# Fitting a minibinder to a bacterial thioesterase domain

How does a small protein hold a surface where oily and charged side chains lie side by side? Nonpolar groups favor burial, while charges and backbone amides need new partners if they give up water. That is the problem on our target, a thioesterase domain-containing protein from Gammaproteobacteria, where the site spans a strand, a helix and nearby loops.

Here is the target: MQNDIAESIFNVRVYFEDTDAGGMVYHSNYLNYAERARTEMLRNKGFSQAQLLQRDIAFVVRKIDIDYRYPAHLDDLLIIKSHIKELKRASLVFSQCVYHEHGRLLSELTVKVACIQLSHKKPCAMPTEIIRKLTSGSC

And here is the starting binder, 85 residues long: GPSYKVILEFPLDEKFKDKKEEVMETVLALAKKHGAEGYRFYVKMVDGEESVFLDLLNSKIALNIFIDFLEIFPEAEEFMRILPQ

Modelled complex:
Amino acid sequence: MQNDIAESIFNVRVYFEDTDAGGMVYHSNYLNYAERARTEMLRNKGFSQAQLLQRDIAFVVRKIDIDYRYPAHLDDLLIIKSHIKELKRASLVFSQCVYHEHGRLLSELTVKVACIQLSHKKPCAMPTEIIRKLTSGSC
Amino acid sequence: GPSYKVILEFPLDEKFKDKKEEVMETVLALAKKHGAEGYRFYVKMVDGEESVFLDLLNSKIALNIFIDFLEIFPEAEEFMRILPQ
Repeated sequence: MQNDIAESIFNVRVYFEDTDAGGMVYHSNYLNYAERARTEMLRNKGFSQAQLLQRDIAFVVRKIDIDYRYPAHLDDLLIIKSHIKELKRASLVFSQCVYHEHGRLLSELTVKVACIQLSHKKPCAMPTEIIRKLTSGSC
Repeated sequence: GPSYKVILEFPLDEKFKDKKEEVMETVLALAKKHGAEGYRFYVKMVDGEESVFLDLLNSKIALNIFIDFLEIFPEAEEFMRILPQ
């Protein structure tokens, strides 16, 4: 059996704007980093946010569970590894891990997103081509 | 023992609680249609409701079953869980 679902990798440098006065990444910025990682994962599978919006489709966050293990500091290089943990007709669950470049696990996230029809702000089924590409394992 | 890659879950919620046999027959027919081999098929209680489960060795087969089930039962709430390797 081969692994058909590939892990996405996204790197982020901690900038001064991301930190508090002590040089530690403010907790809410982990959510921003994770969001950028998910955005790029979807882009790499063929779905830019702009294309989805033109189709009246948006993915909105419904729930985030996050565990903060160790702090990140100014100028750190973070490696965010993301994969799809669960797929439903109108929702996805992402598993995301934030690593320091030297391998320490800094934070873990589980992020539930819903597919909505943006103009009416109601749940909608993901088009089949999106489901197929999201489960494609080539990377 | 098989190392399953994907779990499909088909909850027997309010819309489907009286259709358990139909759901089970449909899932098994789809498993046959897509050539699933070595799968595990069972029913289990989840949070006070029964769910039909299909554990699969192949994620592409699982995806095809998932999509076909949605086409047969557009009102269904179903899950595809990708297991860690």

Every structure and effect we discuss is computed, and none has been confirmed by experiment.

At the start, the binder's fourth strand pairs with the target's strand, with backbone hydrogen bonds from binder M80 and I82 to target L87 and K85, respectively. The binder's second helix lies against the target's helix, and the loop between these binder elements meets target R89. Each design makes one replacement in the best binder so far, which we call the reference.

## K5R

According to the prediction, K5R makes the binder no better or worse at holding the target. Neither lysine nor arginine keeps a lasting contact from this position on the first strand. Binder Y4 now meets target I5, without evident benefit.

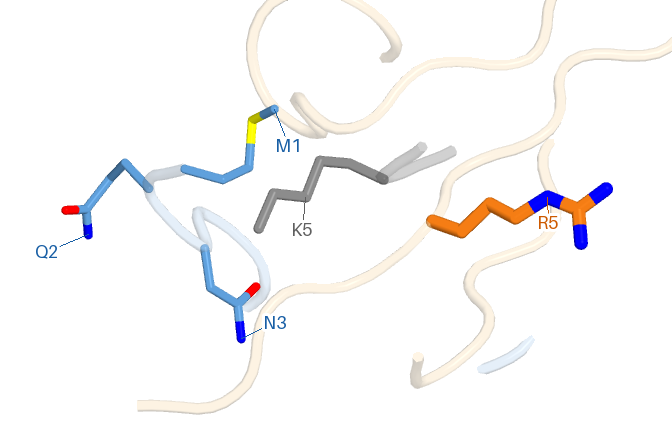
K5R near target M1, Q2 and N3, with the old side chain in gray, the new one in orange and target residues in blue. Only one of the repeated predictions is pictured each time, with dashes for its possible hydrogen bonds; only those that persist from model to model count as bonds in the text.

## P74V

With P74V in place, predicted binding stays about level. This loop residue hydrogen-bonds to target R89 through the backbone, and valine preserves that bond, so the proline ring appears dispensable.

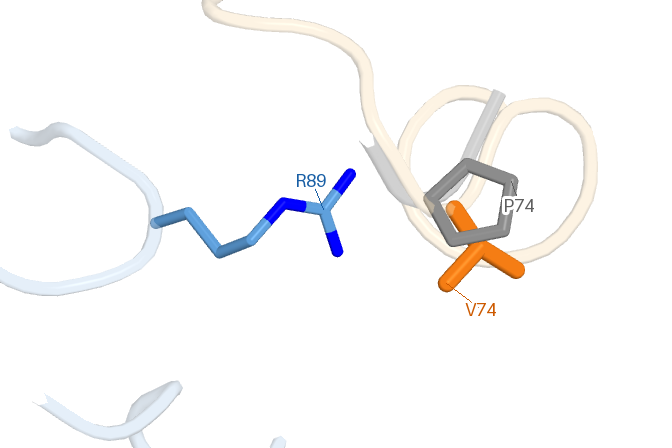
P74V beside target R89.

## F66W

On this prediction, F66W would make binding much weaker. From the second helix, phenylalanine rests against target L87, K88 and I131. With tryptophan, the binder cannot be placed reliably, so we have no new contacts to inspect. The larger ring may simply not fit.

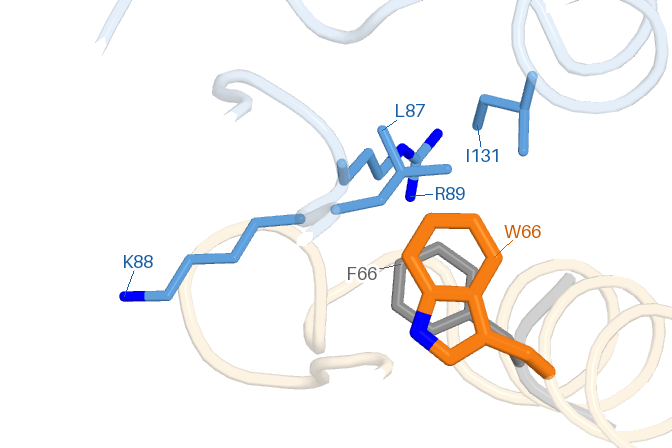
F66W with target L87, K88, R89 and I131.

## L70M

If L70M is introduced, the computed verdict is improvement. Leucine, on the second helix, lies against target R89, while methionine also reaches target I131. Its flexible, unbranched chain plausibly finds nonpolar surface more easily.

Target R89 also gains a backbone hydrogen bond from binder F73 and a salt bridge with binder E78, although binder M80 leaves target T135. We carry L70M forward as the reference.

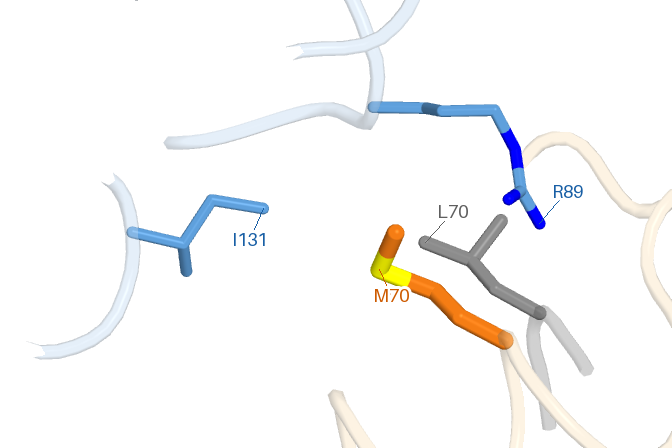
L70M with target R89 and I131.

## D18G

The prediction leaves the binder's hold essentially unchanged by D18G. Neither residue engages the target from this loop. Elsewhere, binder S59 trades a hydrogen bond to target N3 for one to D4, and binder L63 meets target R132, with no clear net effect.

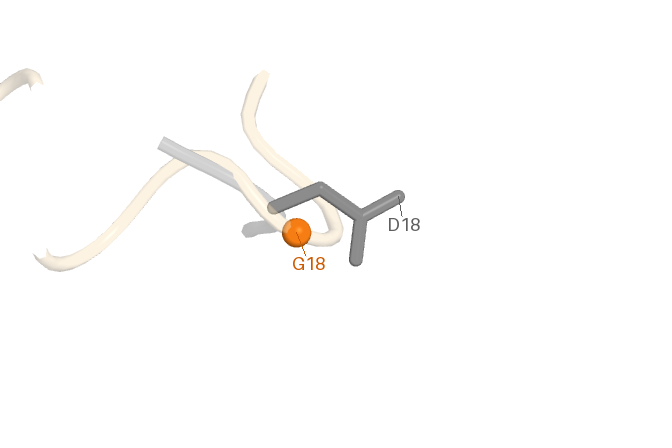
D18G, with no target residue near enough to draw.

## F66I

With F66I in place, predicted binding falls steeply. In the reference, the phenyl ring lies against target L87 and K88; with isoleucine, no dependable arrangement emerges. Isoleucine is nonpolar too, which suggests that size and shape matter here.

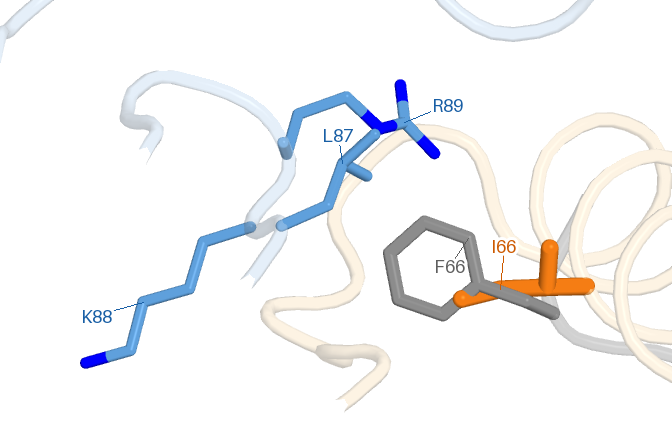
F66I with target L87, K88 and R89.

## F66Q

F66Q would also make binding much weaker, as modelled. Glutamine offers a polar amide where the ring meets target L87 and K88, and the binder's placement is again uncertain. Losing a well-fitted nonpolar surface is a likely cause.

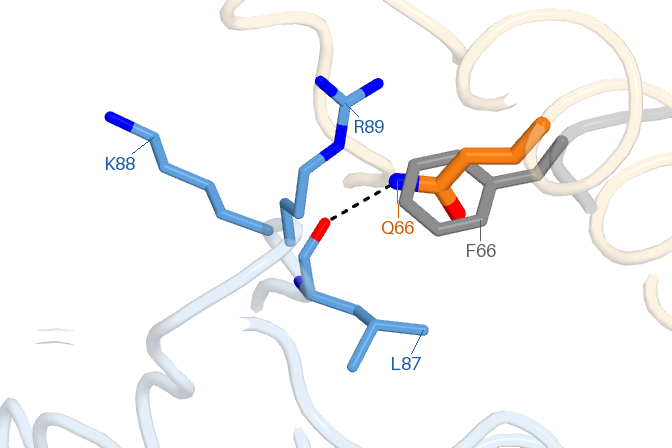
F66Q beside target L87, K88 and R89.

## E78R

If we introduce E78R, the predicted verdict is impairment. The loop glutamate forms a salt bridge with target R89, whereas arginine lies against it, putting positive charges together. Binder M70 loses its packing there, binder F73 its hydrogen bond, and binder S59 its bond to target N3. Repulsion may be unsettling the loop.

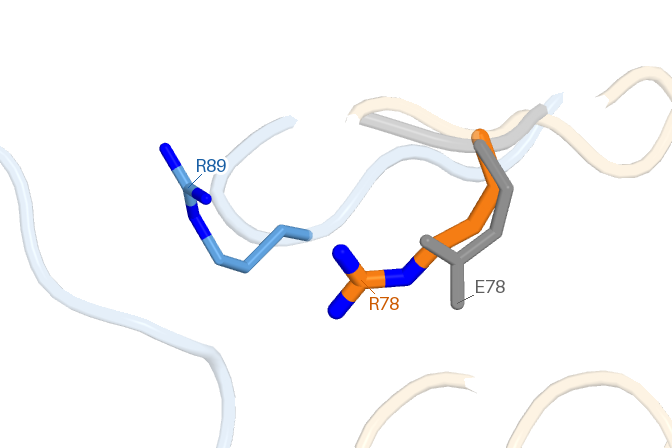
E78R next to target R89.

## K60L

According to the prediction, K60L makes the binder worse at holding the target. Lysine, early in the second helix, leans on target N3, which leucine only grazes. A shorter, nonpolar side chain probably suits this polar spot less well. A new salt bridge between binder K5 and target D4 does not compensate.

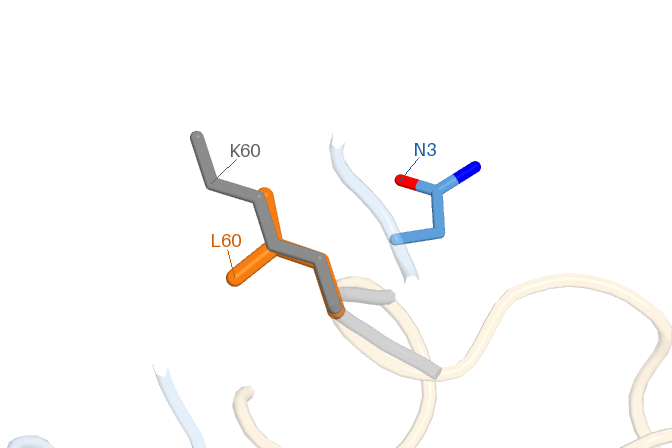
K60L beside target N3.

## E78P

With E78P in place, predicted binding rises. Proline gives up the salt bridge and only brushes target L87, K88 and R89. Binder Y4 gains contact with target I5, but binder S59, L63 and M70 lose contact with target N3, T135 and I131, respectively.

These contacts do not explain the gain. Perhaps proline stiffens the loop in a useful shape, without arginine's repulsion. The reference now carries L70M and E78P.

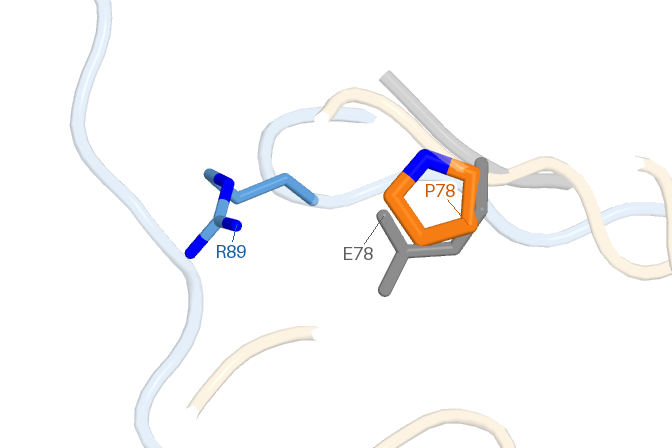
E78P near target R89.

## F79T

On this prediction, F79T would make binding much stronger. On the pairing strand, phenylalanine contacts target K88, while threonine contacts both E86 and K88. Threonine favors strand geometry, and its small, polar side chain may suit these charged neighbors better.

Binder L63 also regains target T135, while binder Y4 and R81 ease away from target I5 and E86. We add F79T to the reference.

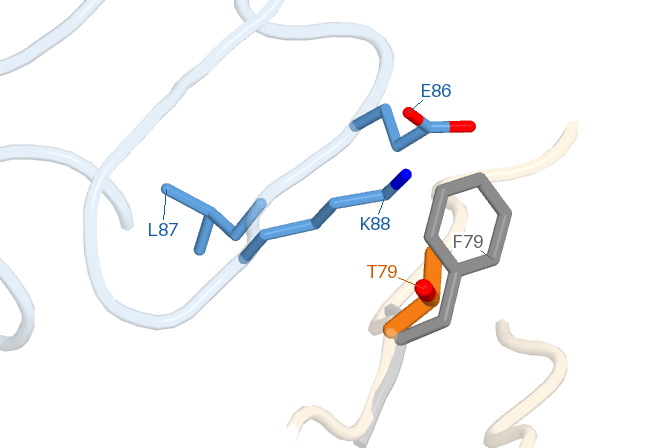
F79T across from target E86, L87 and K88.

## F66Y

If F66Y is introduced, the computed verdict is severe impairment. Tyrosine keeps contact with target L87 and hydrogen-bonds to the backbone of target R89, but loses target K88. Binder F73 loses its own bond to R89, among other shifts. Accommodating the hydroxyl may cost more than its hydrogen bond returns.

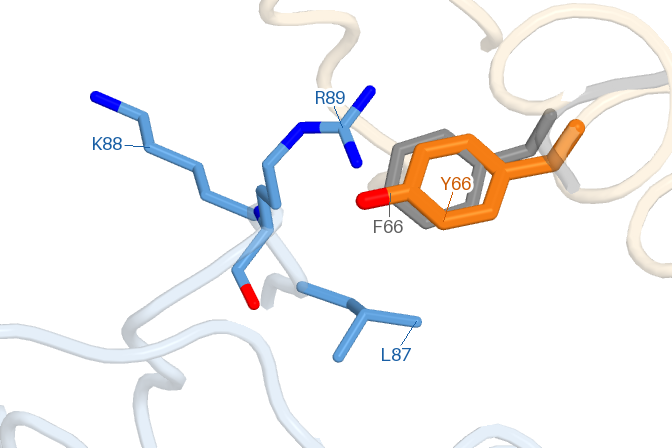
F66Y among target L87, K88 and R89.

## K60R

K60R is predicted to leave the binder about as good at holding the target. In this reference, lysine makes a backbone hydrogen bond to target D4, which arginine only skims. Unlike leucine, arginine remains long and positive, which may be why it is tolerated. We keep lysine.

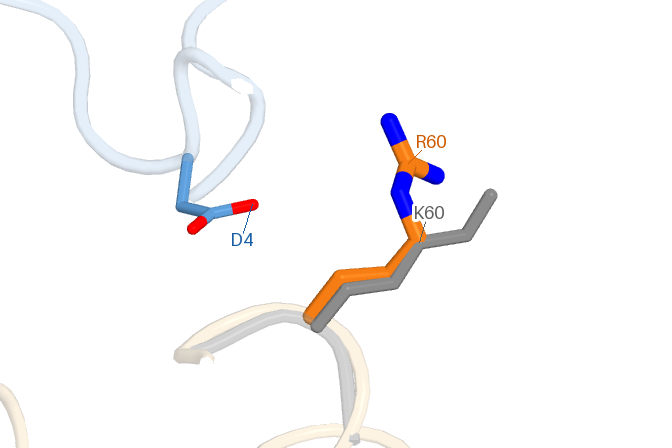
K60R near target D4.

## N64F

With N64F in place, modelled binding falls. Asparagine on the second helix hydrogen-bonds to target R132. A phenyl ring cannot replace that bond and makes little contact in return, which probably accounts for the loss.

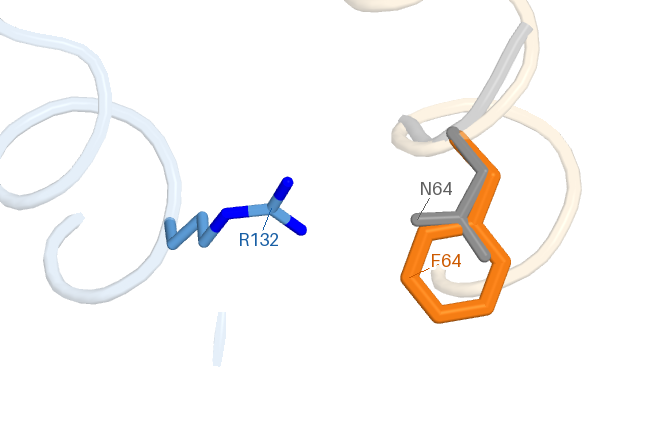
N64F beside target R132.

## R81K

On this prediction, R81K would make little difference to binding. Both residues sit on the pairing strand with only glancing contact to target K85 and E86, and the charge is conserved. Binder I82 loses its packing against target K85 at no apparent cost.

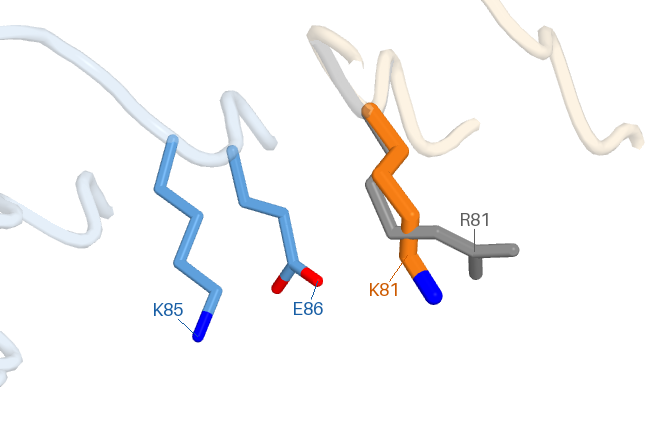
R81K with target K85 and E86.

## E77W

Introduce E77W, and the expected result is a large loss of binding. The loop glutamate hardly reaches target R89, while tryptophan presses against target R89 and A90, and binder S59 gains a hydrogen bond to target I5. The added contacts do not explain the loss. Bulk may distort the loop, or the negative charge may be useful near target K88 and R89.

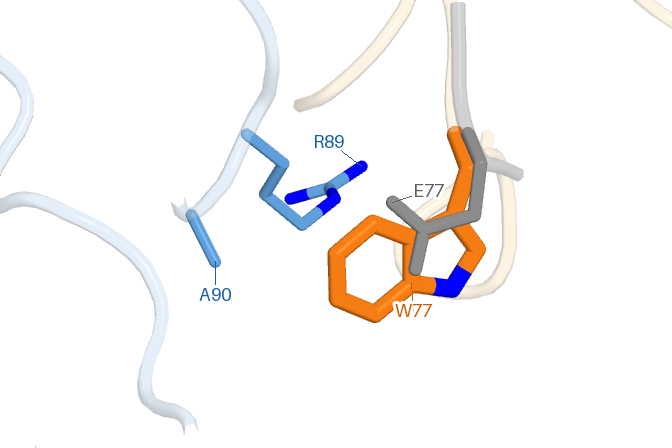
E77W with target R89 and A90.

## E75D

According to the prediction, E75D neither helps nor harms the binder's hold appreciably. Both acidic residues sit in the loop at the fringe of target R89, so shortening the side chain changes little.

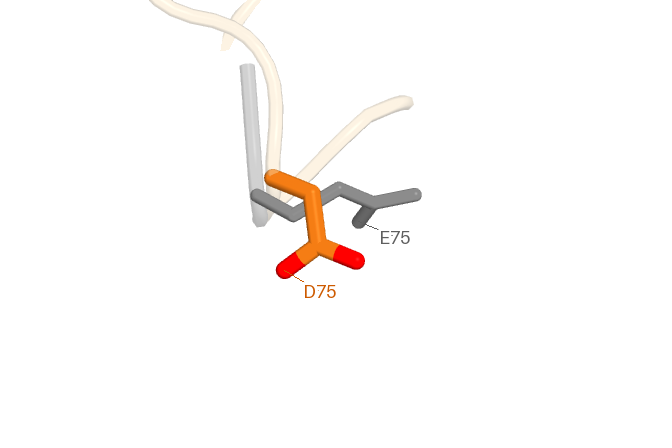
E75D, with no target residue close enough to appear.

## L63W

With L63W in place, computed binding drops sharply. Like leucine, tryptophan lies against target R132 and T135, and it adds a hydrogen bond to T135. But its neighbors on the binder helix, N64 and I67, both lose their contacts with target R132. The large ring seems to gain its place at their expense.

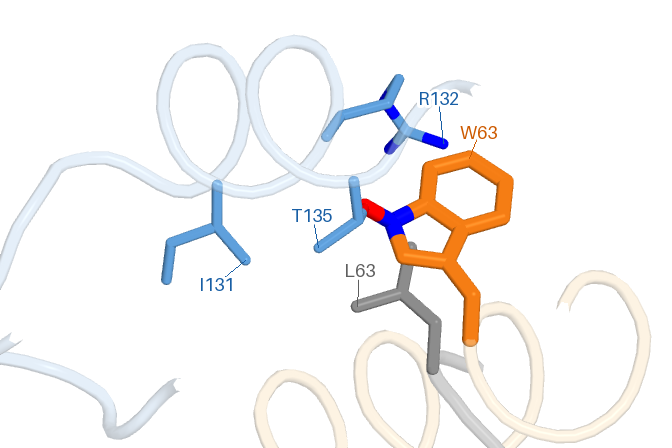
L63W with target I131, R132 and T135.

## M70W

M70W would make binding far weaker, on this prediction. Methionine rests against target R89 and makes a backbone hydrogen bond to it. Tryptophan spreads across target R89, A125 and I131, but that bond disappears, as does the one from binder F73. The extra bulk probably pushes the end of the helix and the loop out of position.

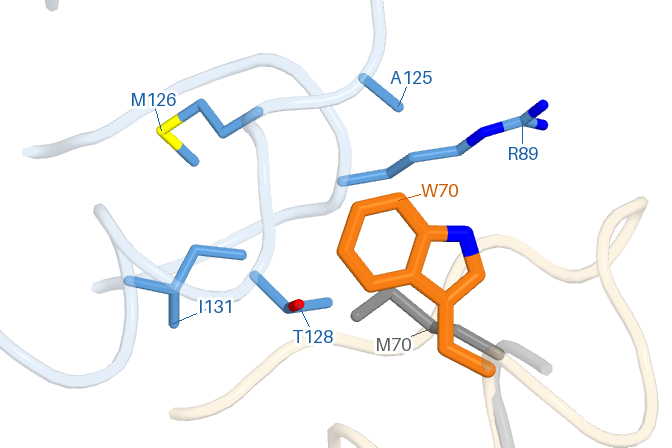
M70W with target R89, A125, M126, T128 and I131.

## L70M, E78P and F79T together

The best design in the series carries L70M, E78P and F79T. It is predicted to bind far better than the start, and its interface is modelled with confidence.

Here is its sequence: GPSYKVILEFPLDEKFKDKKEEVMETVLALAKKHGAEGYRFYVKMVDGEESVFLDLLNSKIALNIFIDFMEIFPEAEPTMRILPQ

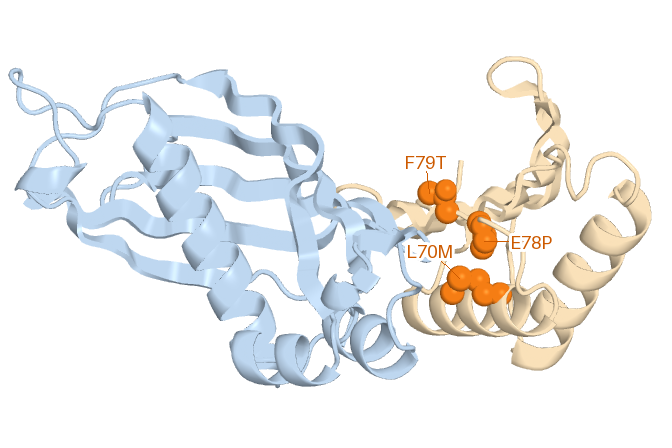
The whole complex, with the target in pale blue, the binder in pale orange and the side chains from L70M, E78P and F79T as orange spheres.

So what does this target want? The predictions favor a binder that pairs with its strand, here through the backbones of binder M80 and I82, whose nonpolar side chains cover target L87, I5 and I84. Beside them, a small, polar threonine is much preferred to phenylalanine at binder position 79.

On the binder helix, they favor phenylalanine at 66, where every alternative tried fares far worse. Around it belong medium-sized nonpolar residues, L63, I67 and a flexible M70, along with a hydrogen-bonding side chain at 64 and a long, positive one at 60. The binder loop should offer backbone hydrogen bonds to target R89, with proline preferred at 78.

What we should avoid, on these predictions, is arginine at binder position 78, leucine at 60, phenylalanine at 64, and tryptophan at 63, 66, 70 or 77. On this surface, the contacts a bulky ring adds seem to be worth less than the fit it disturbs.